The binder covers a mostly helical patch, with hydrophobic side chains in the middle and charged ones at the edges, on a ribosomal L7Ae/L30e/S12e/Gadd45 family protein from Staphylococcus auricularis. Structures and binding changes alike are computed, not measured: each outcome reflects how a structure prediction model rates that variant's interface.

Target sequence: MMDTKIQNFLGLAMRARKVKSGESVILTDIKKQRIKLVIVAEDAAENTQKLMRNKCASYRIPIRIYGTRDALGQALGKAEAVNIGLTDQGFATKLMSMIDEYRKE

Starting binder: DEEFEEEVESYLESIADTIAVYVEVAEELANGEGSAEVLIEMLEMALELIQELIESLSQVIYDYLNQ

A model of the two together, with the target as the first chain:
Amino acid sequence: MMDTKIQNFLGLAMRARKVKSGESVILTDIKKQRIKLVIVAEDAAENTQKLMRNKCASYRIPIRIYGTRDALGQALGKAEAVNIGLTDQGFATKLMSMIDEYRKE
Amino acid sequence: DEEFEEEVESYLESIADTIAVYVEVAEELANGEGSAEVLIEMLEMALELIQELIESLSQVIYDYLNQ
């Protein structure tokens, strides 16, 4: 289950129009350096996770595997989301900090 | 010079966008819309992010002026 603070922060980022979702859109925007952080659902297919890891590594974009597709979708007001991209460095930095702090504990 | 101006503008845009969302969430809270607990947490996080963005912008300006 996704941490409530992180879920609410994703909702905030969505309201600020700093979130994109969808594999095709994110892959395109990674190449254009429009994505500052990629989140891939924990329950995404292994090939999907591997594809995103490889693309992010090639373009030096941070990536985190966090949340289920249902939880990510709910945070964005959608039924589900497998791939999410943050387009703002400030939002991306704060979200990474929250995810990394959650995992240390 | 142009790189500095673009970076400053990017921070200012992010700050402005975050403030606009803060106002939107604050209005929803004042109108009794949605979950007050969720909206209050969003306001707190928006304020934290605004502060962090301002601190980052200040550092960028400081670094530029001290080159």
């Amino acid at each position: 289950m996704m941490d409530t603070k992180i879920q609410n922060f994703l909702g905030l980022a969505m309201r600020a129009r700093k979130v994109k979702s969808g594999e095709s859109v994110i892959l395109t925007d990674i190449k254009k350096q429009r994505i500052k952080l990629v989140i891939v659902a924990e329950d995404a297919a292994e090939n999907t996770q591997k594809l995103m890891r490889n693309k992010c590594a090639s373009y030096r974009i941070p990536i985190r595997i966090y949340g289920t597709r249902d939880a990510l979708g709910q945070a964005l007001g959608k039924a589900e989301a497998v791939n999410i991209g943050l387009t703002d460095q400030g939002f991306a930095t704060k979200l990474m900090s929250m995810i990394d702090e959650y995992r240390k504990e | 010079d142009e790189e500095f101006e673009e970076e400053v503008e990017s921070y200012l845009e992010s700050i402005a966008d975050t403030i606009a969302v803060y106002v939107e969430v604050a209005e929803e809270l004042a109108n009794g819309e949605g979950s007050a607990e969720v909206l209050i947490e969003m306001l707190e996080m928006a304020l934290e992010l605004i502060q962090e963005l301002i601190e980052s912008l200040s550092q960028v300006i400081y670094d530029y002026l001290n080159q």

Every mutation is in the binder and is made on the working design, the best one so far, initially the starting sequence.

What happens with V21→I, E24→Q and L49→R? In the first helix, V21 rests on target L12, R15 and A16, and E24 grazes R15; in the second, L49 lies against target F9, G90, F91 and K94. The result is a large predicted loss. I21 retains only A16, while R49 trades its packing for a salt bridge to target D88, probably poor compensation for the hydrophobic contacts surrendered.

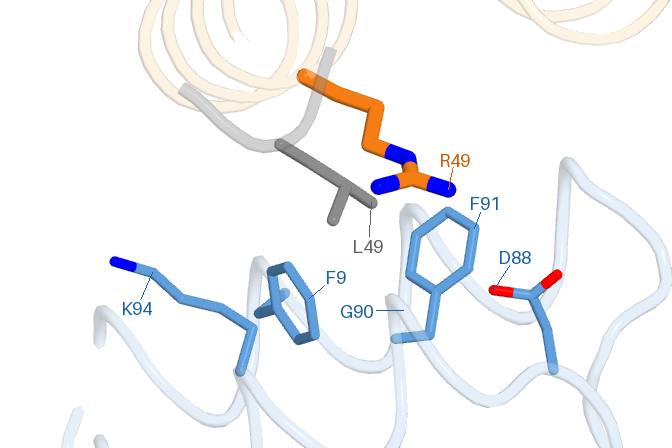
L49→R near target F9, D88, G90, F91 and K94, with the old side chain gray, the new one orange and target residues blue. Throughout, dashed lines are the polar contacts of just the one model drawn; the text counts only contacts that most of the models share.

How does the second helix take M42→N and M45→W? M42 touches target N8, G11 and R15, and M45 touches N8 and F9. This mutant ranks far worse. The model cannot place it reliably, so any explanation is a guess: asparagine may be too short and polar, or tryptophan too bulky.

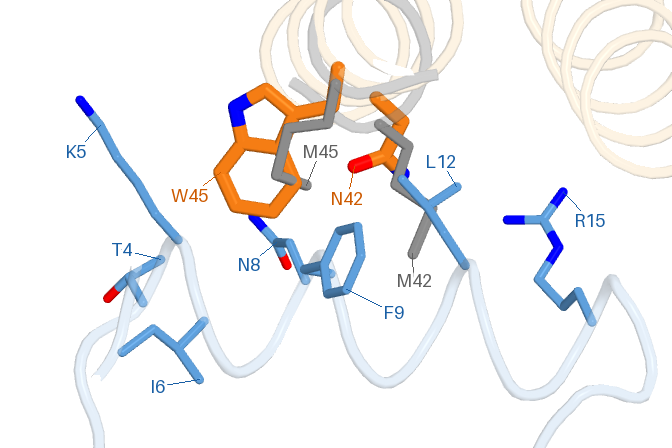
M45→W and M42→N near target K5, N8, F9, L12 and R15.

What follows from M45→K, E48→D and E52→K? M45 lies on target N8 and F9, and both glutamates pair with target K94. The mutant scores far below the working design. Its placement is uncertain, but added lysines would plausibly be repelled by an already positive surface.

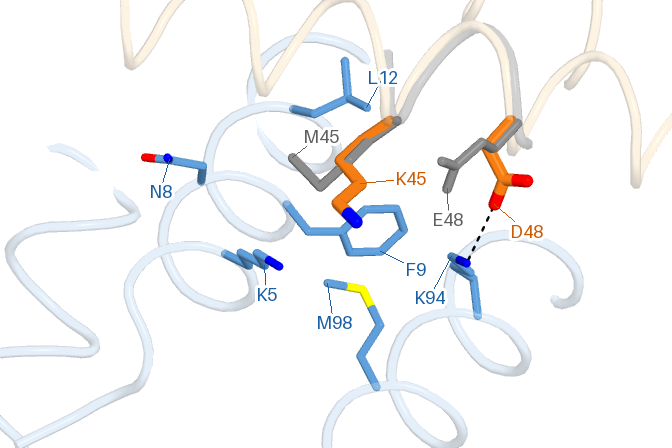
M45→K and E48→D near target N8, F9 and K94.

Do V25→R and E28→R suit the first helix? V25 leans on target R15, and E28 forms a salt bridge with it. The pair is predicted to destabilize the complex severely. No trustworthy binding arrangement emerges, perhaps because both arginines would face the like charge of R15.

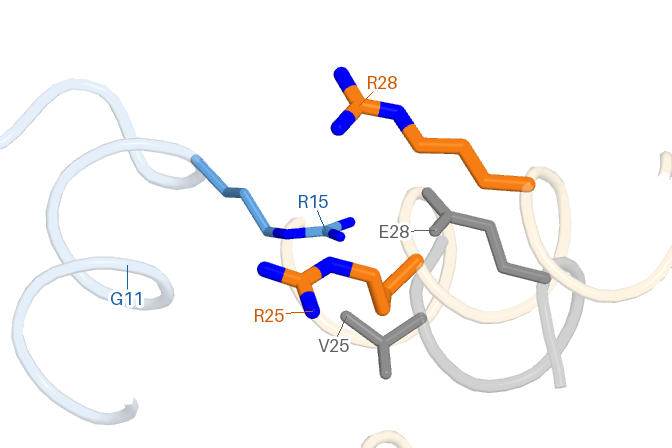
V25→R and E28→R near target G11 and R15, with the mutant laid onto the earlier design's pose.

What about V25→D, M42→G and E52→Q? V25 contacts target R15, M42 spans N8, G11 and R15, and E52 pairs with K94. A large predicted loss follows. D25 gains a salt bridge to R15, but G42 makes no lasting contact, Q52 merely rests on K94, and the binder shifts. Removing the side chain at 42 may leave a gap that the new bridge cannot offset.

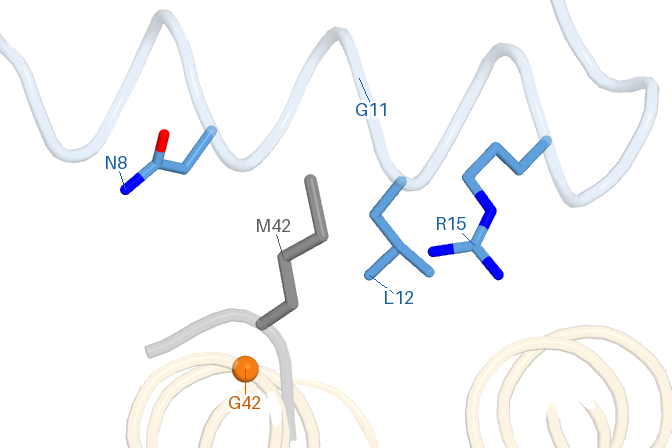
M42→G near target N8, G11, L12 and R15.

How do V25→Q, A46→L and L49→F fare? The original residues touch target R15, L12 and the patch around F9 and F91, respectively. The mutant ranks far worse. Q25 hydrogen-bonds to R15, and L46 and F49 keep their partners, but binder V21 leaves L12 and binder E41 leaves K5 and N8. The larger side chains may be displacing their neighbors.

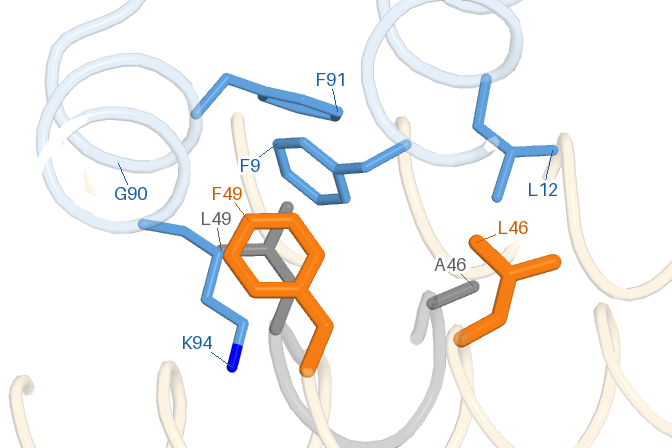
L49→F and A46→L near target F9, L12, G90, F91 and K94.

What comes of E24→Y with A46→I? E24 only brushes target R15, while A46 sits against target L12. This pair scores far below the working design. With no dependable model of the complex, crowding of L12 by the branched isoleucine is only a possibility.

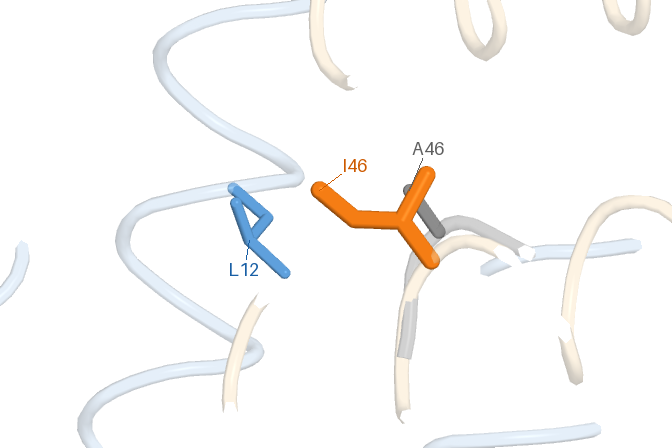
A46→I beside target L12.

Where do E41→D, A46→V and E48→N leave the design? E41 touches target K5 and hydrogen-bonds to N8, A46 meets L12, and E48 pairs with K94. The predicted loss is large. D41 has no steady partner, N48 hydrogen-bonds to K94, and V46 stays on L12 as binder V21 loses it. Extra bulk at 46 is again a suspect, though it is not isolated.

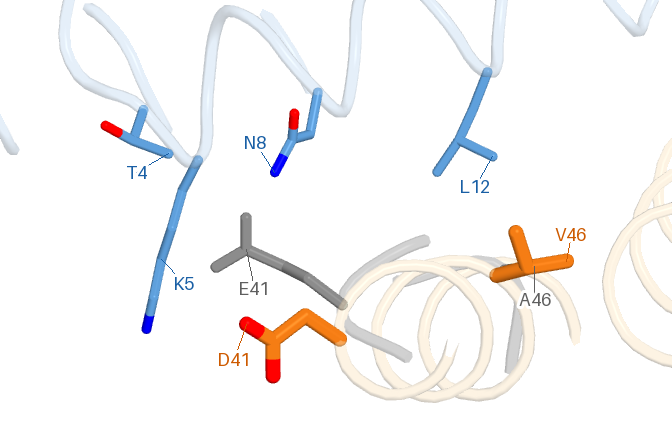
E41→D and A46→V near target K5, N8 and L12.

What is the effect of E48→D and E52→D? Both glutamates form salt bridges with target K94. The ranking is essentially unchanged, and the starting sequence remains the working design. The shorter aspartates still reach K94, probably because a lysine is flexible enough to meet them.

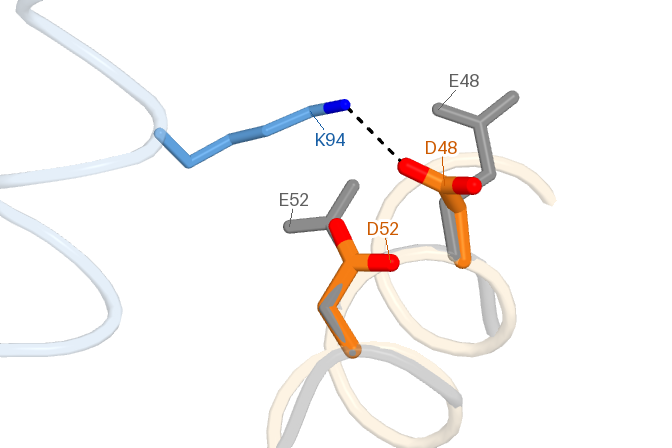
E48→D and E52→D beside target K94.

How does E41→D do alongside M45→Q? E41 contacts target K5 and N8, and M45 rests on N8 and F9. This mutant brings a predicted gain and becomes the working design. D41 forms a salt bridge with K5 and keeps the hydrogen bond to N8; Q45 hydrogen-bonds to the K5 backbone while still touching F9. Binder E24 also pairs with target R15. Better polar matching may explain the gain, but neither mutation earns sole credit, and D41 has already appeared in a losing combination.

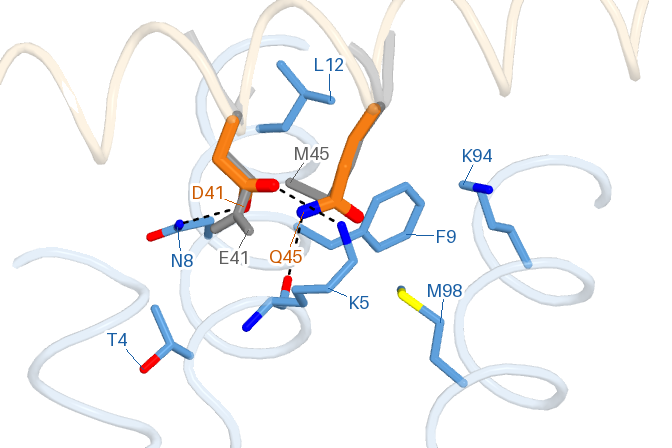
M45→Q and E41→D near target K5, N8 and F9.

What do L39→K, L49→M and L53→H do to the second helix? L39 and L53 scarcely reach target R15 and G90, respectively, while L49 contacts F9, G90, F91 and K94. The mutant scores above the working design and replaces it. M49 keeps the leucine's partners, and H53 settles against target D88, G90 and F91, hydrogen-bonding to D88. This wider coverage may outweigh both the like charge of K39 near R15 and the loss of binder E52's salt bridge.

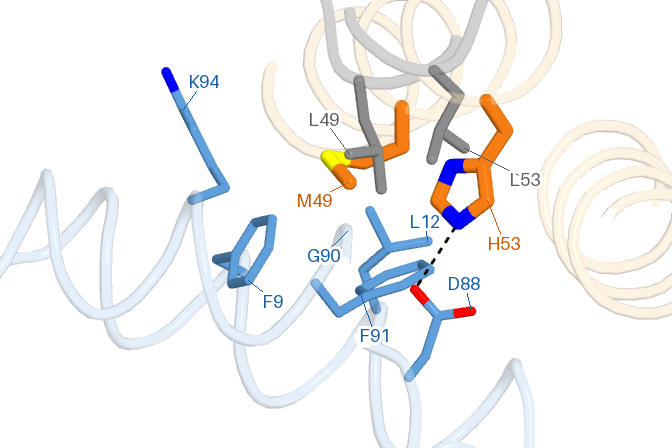
L49→M and L53→H near target F9, D88, G90, F91 and K94.

Do V38→T and H53→F make a difference? V38 skims target N8, and H53 lies on D88, G90 and F91 with a hydrogen bond to D88. The mutant ranks about level and is not adopted. T38 remains marginal, and F53 keeps the packing without the hydrogen bond, suggesting that the ring matters more than that bond.

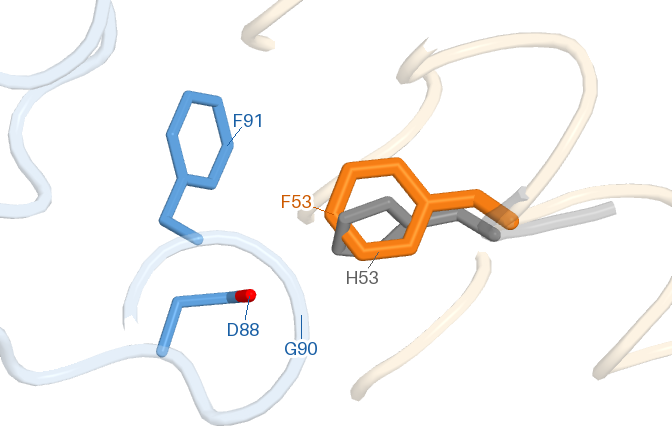
H53→F near target D88, G90 and F91.

How are D17→R, D41→Q and M42→R received? D17 touches target A16 and pairs with K18, D41 engages K5 and N8, and M42 now lies on N8 and L12. The mutant ranks worse. Q41 keeps the hydrogen bond to N8 but loses the salt bridge. The new arginines at 17 and 42 approach the target's own R17 and R15, so repulsion probably contributes.

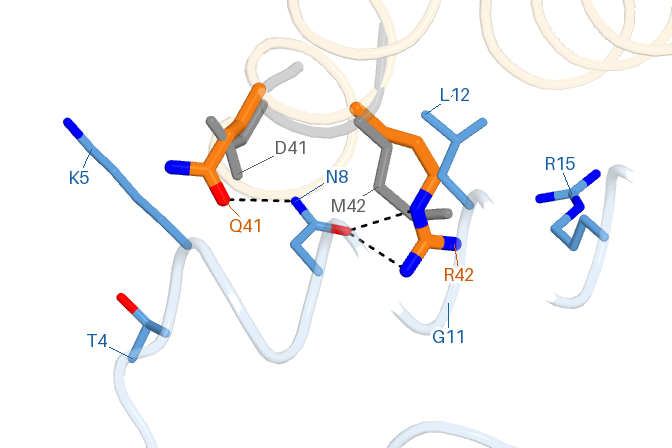
M42→R and D41→Q near target K5, N8, G11, L12 and R15.

What results from E13→V, K39→E and Q45→R? E13 grazes target K18, K39 is near R15, and Q45 contacts F9 and the K5 backbone. These mutations are predicted to destabilize the complex greatly. V13 remains peripheral and E39 finds no steady partner. R45 keeps F9 but loses the backbone hydrogen bond and brings positive charge close to target K94, a plausible cause.

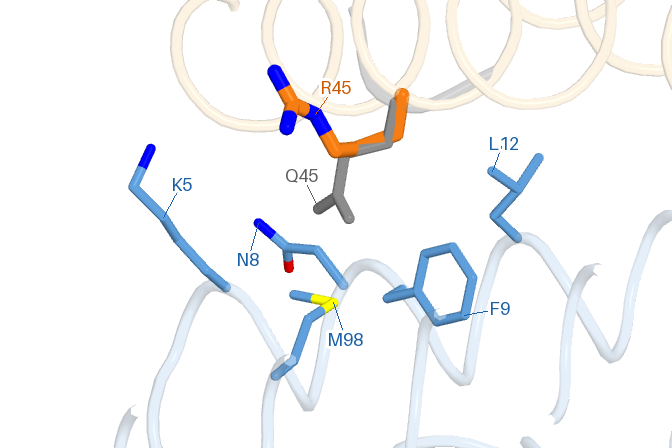
Q45→R near target K5, N8, F9 and L12.

How do S14→W, M49→Q and H53→K compare with the working design? S14 and H53 hydrogen-bond to target D88, and M49 shares the G90 and F91 region with H53. The mutant scores below it. W14 keeps a bond to D88 and adds packing, and Q49 bonds to the F91 backbone, but K53 disengages and binder D17 loses K18. The new contacts apparently do not replace the old.

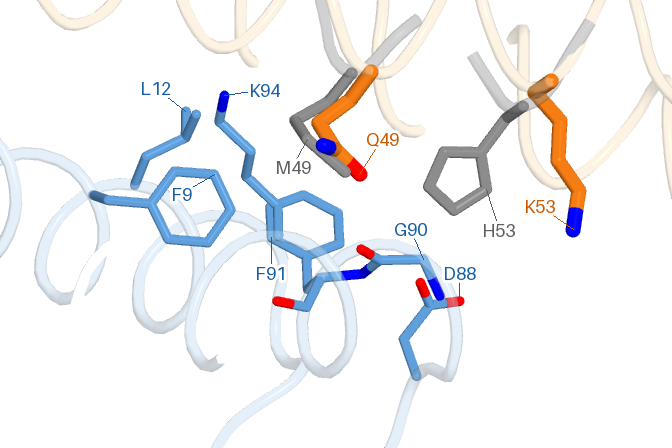
M49→Q and H53→K near target F9, D88, G90, F91 and K94.

What happens when V38→N accompanies A46→V? V38 is at the fringe of target N8, and A46 rests on L12. The outcome is a predicted loss. N38 hydrogen-bonds to N8, but binder D41 loses its bonds to K5 and N8, and binder V21 leaves L12. N38 may compete with D41, and V46 may crowd the interface.

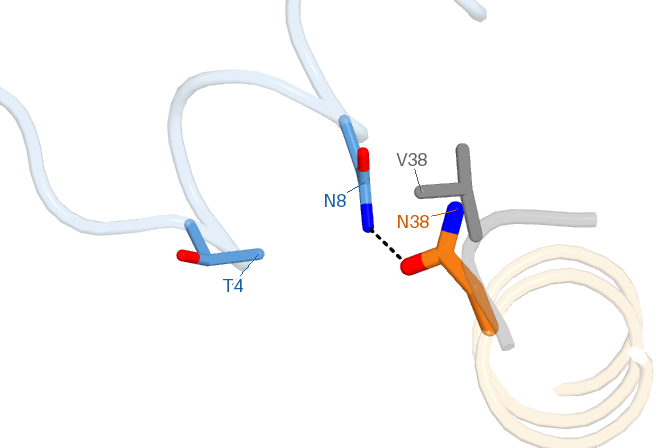
V38→N near target T4 and N8.

What about V38→T with the reversions D41→E and M49→L? V38 hardly meets target N8, D41 bonds to K5 and N8, and M49 contacts F9, G90, F91 and K94. This mutant ranks far worse. E41 touches its partners without those bonds, and L49 keeps only F9 and F91. Since T38 has appeared in a neutral mutant, the reversions are the likelier cause.

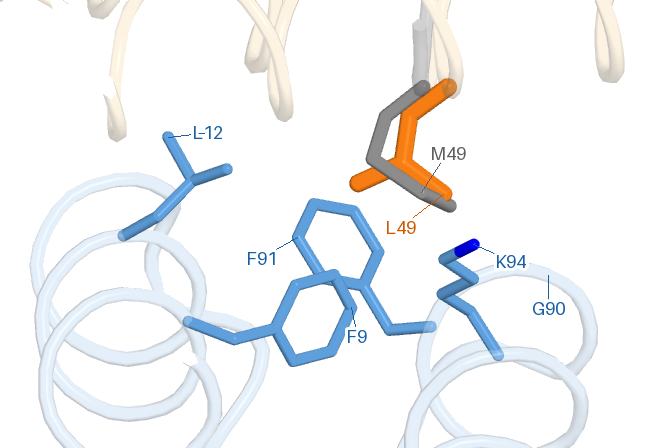
M49→L near target F9, G90, F91 and K94.

How does the first helix respond to E13→Y, D17→R and E28→P? E13 brushes target K18, D17 pairs with K18, and E28 pairs with R15. The prediction is a large loss. Y13 makes only glancing contact, the new arginine sits near target R17, and neither P28 nor binder E24 bridges to R15. Proline also lacks the backbone NH that a helix needs, so charge and helix distortion may both contribute.

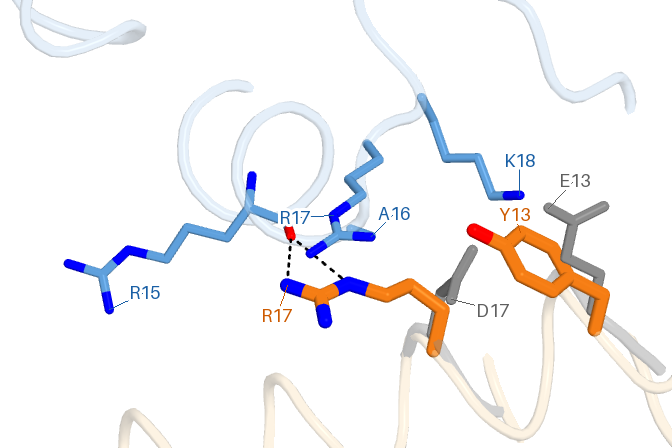
D17→R and E13→Y near target R15, A16, R17 and K18.

What follows from D17→S, M42→I and E48→G? D17 and E48 form salt bridges with target K18 and K94, and M42 lies on N8 and L12. The mutant scores about the same and is not kept. S17 hydrogen-bonds to the target A16 backbone, I42 preserves the packing, and G48 drops out of contact. Binder E13 takes over the pairing with K18, which may cushion the change.

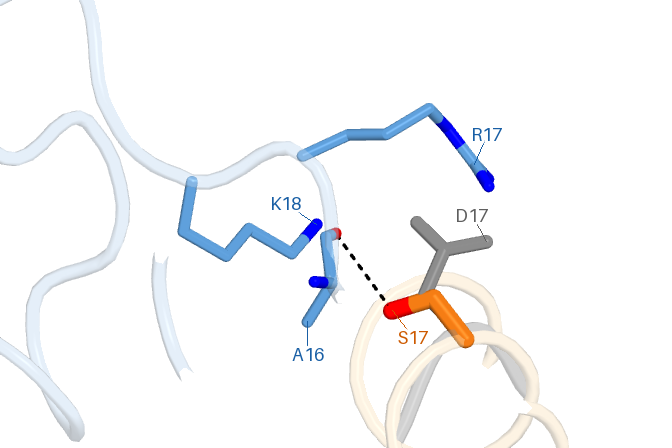
D17→S near target A16, R17 and K18.

The best design overall carries L39→K, E41→D, M45→Q, L49→M and L53→H. It ranks far better than the start, and its interface is predicted with confidence.

Final binder: DEEFEEEVESYLESIADTIAVYVEVAEELANGEGSAEVKIDMLEQALEMIQEHIESLSQVIYDYLNQ

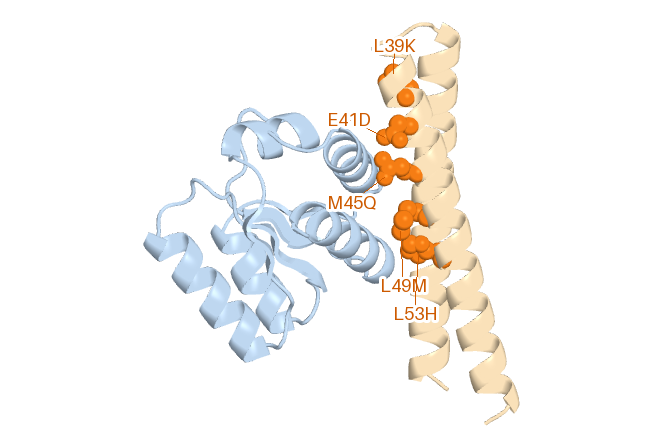
The final complex, with the target pale blue, the binder pale orange and side chains that differ from the start as orange spheres.

The predictions favor a closely fitted hydrophobic center, although the mutations come in groups and individual preferences are inferred. Around target L12, that means valine at binder position 21, methionine or isoleucine at 42, and alanine at 46, where every enlargement accompanies a predicted loss. Toward target F9, G90 and F91, methionine is favored at 49, with a histidine or phenylalanine ring at 53.

At the edges, the predictions favor aspartate at 41 with glutamine at 45 for target K5 and N8, glutamates at 24 and 28 for R15, and a hydrogen-bonding residue such as serine at 14 for D88. The salt bridges from positions 17, 48 and 52 appear more dispensable. They disfavor replacing V25, putting proline at 28, or placing a small polar residue or glycine at 42. Above all, although K39 is tolerated, they disfavor new positive charge at 17, 25, 28, 42, 45 and 49, facing a target already rich in lysine and arginine.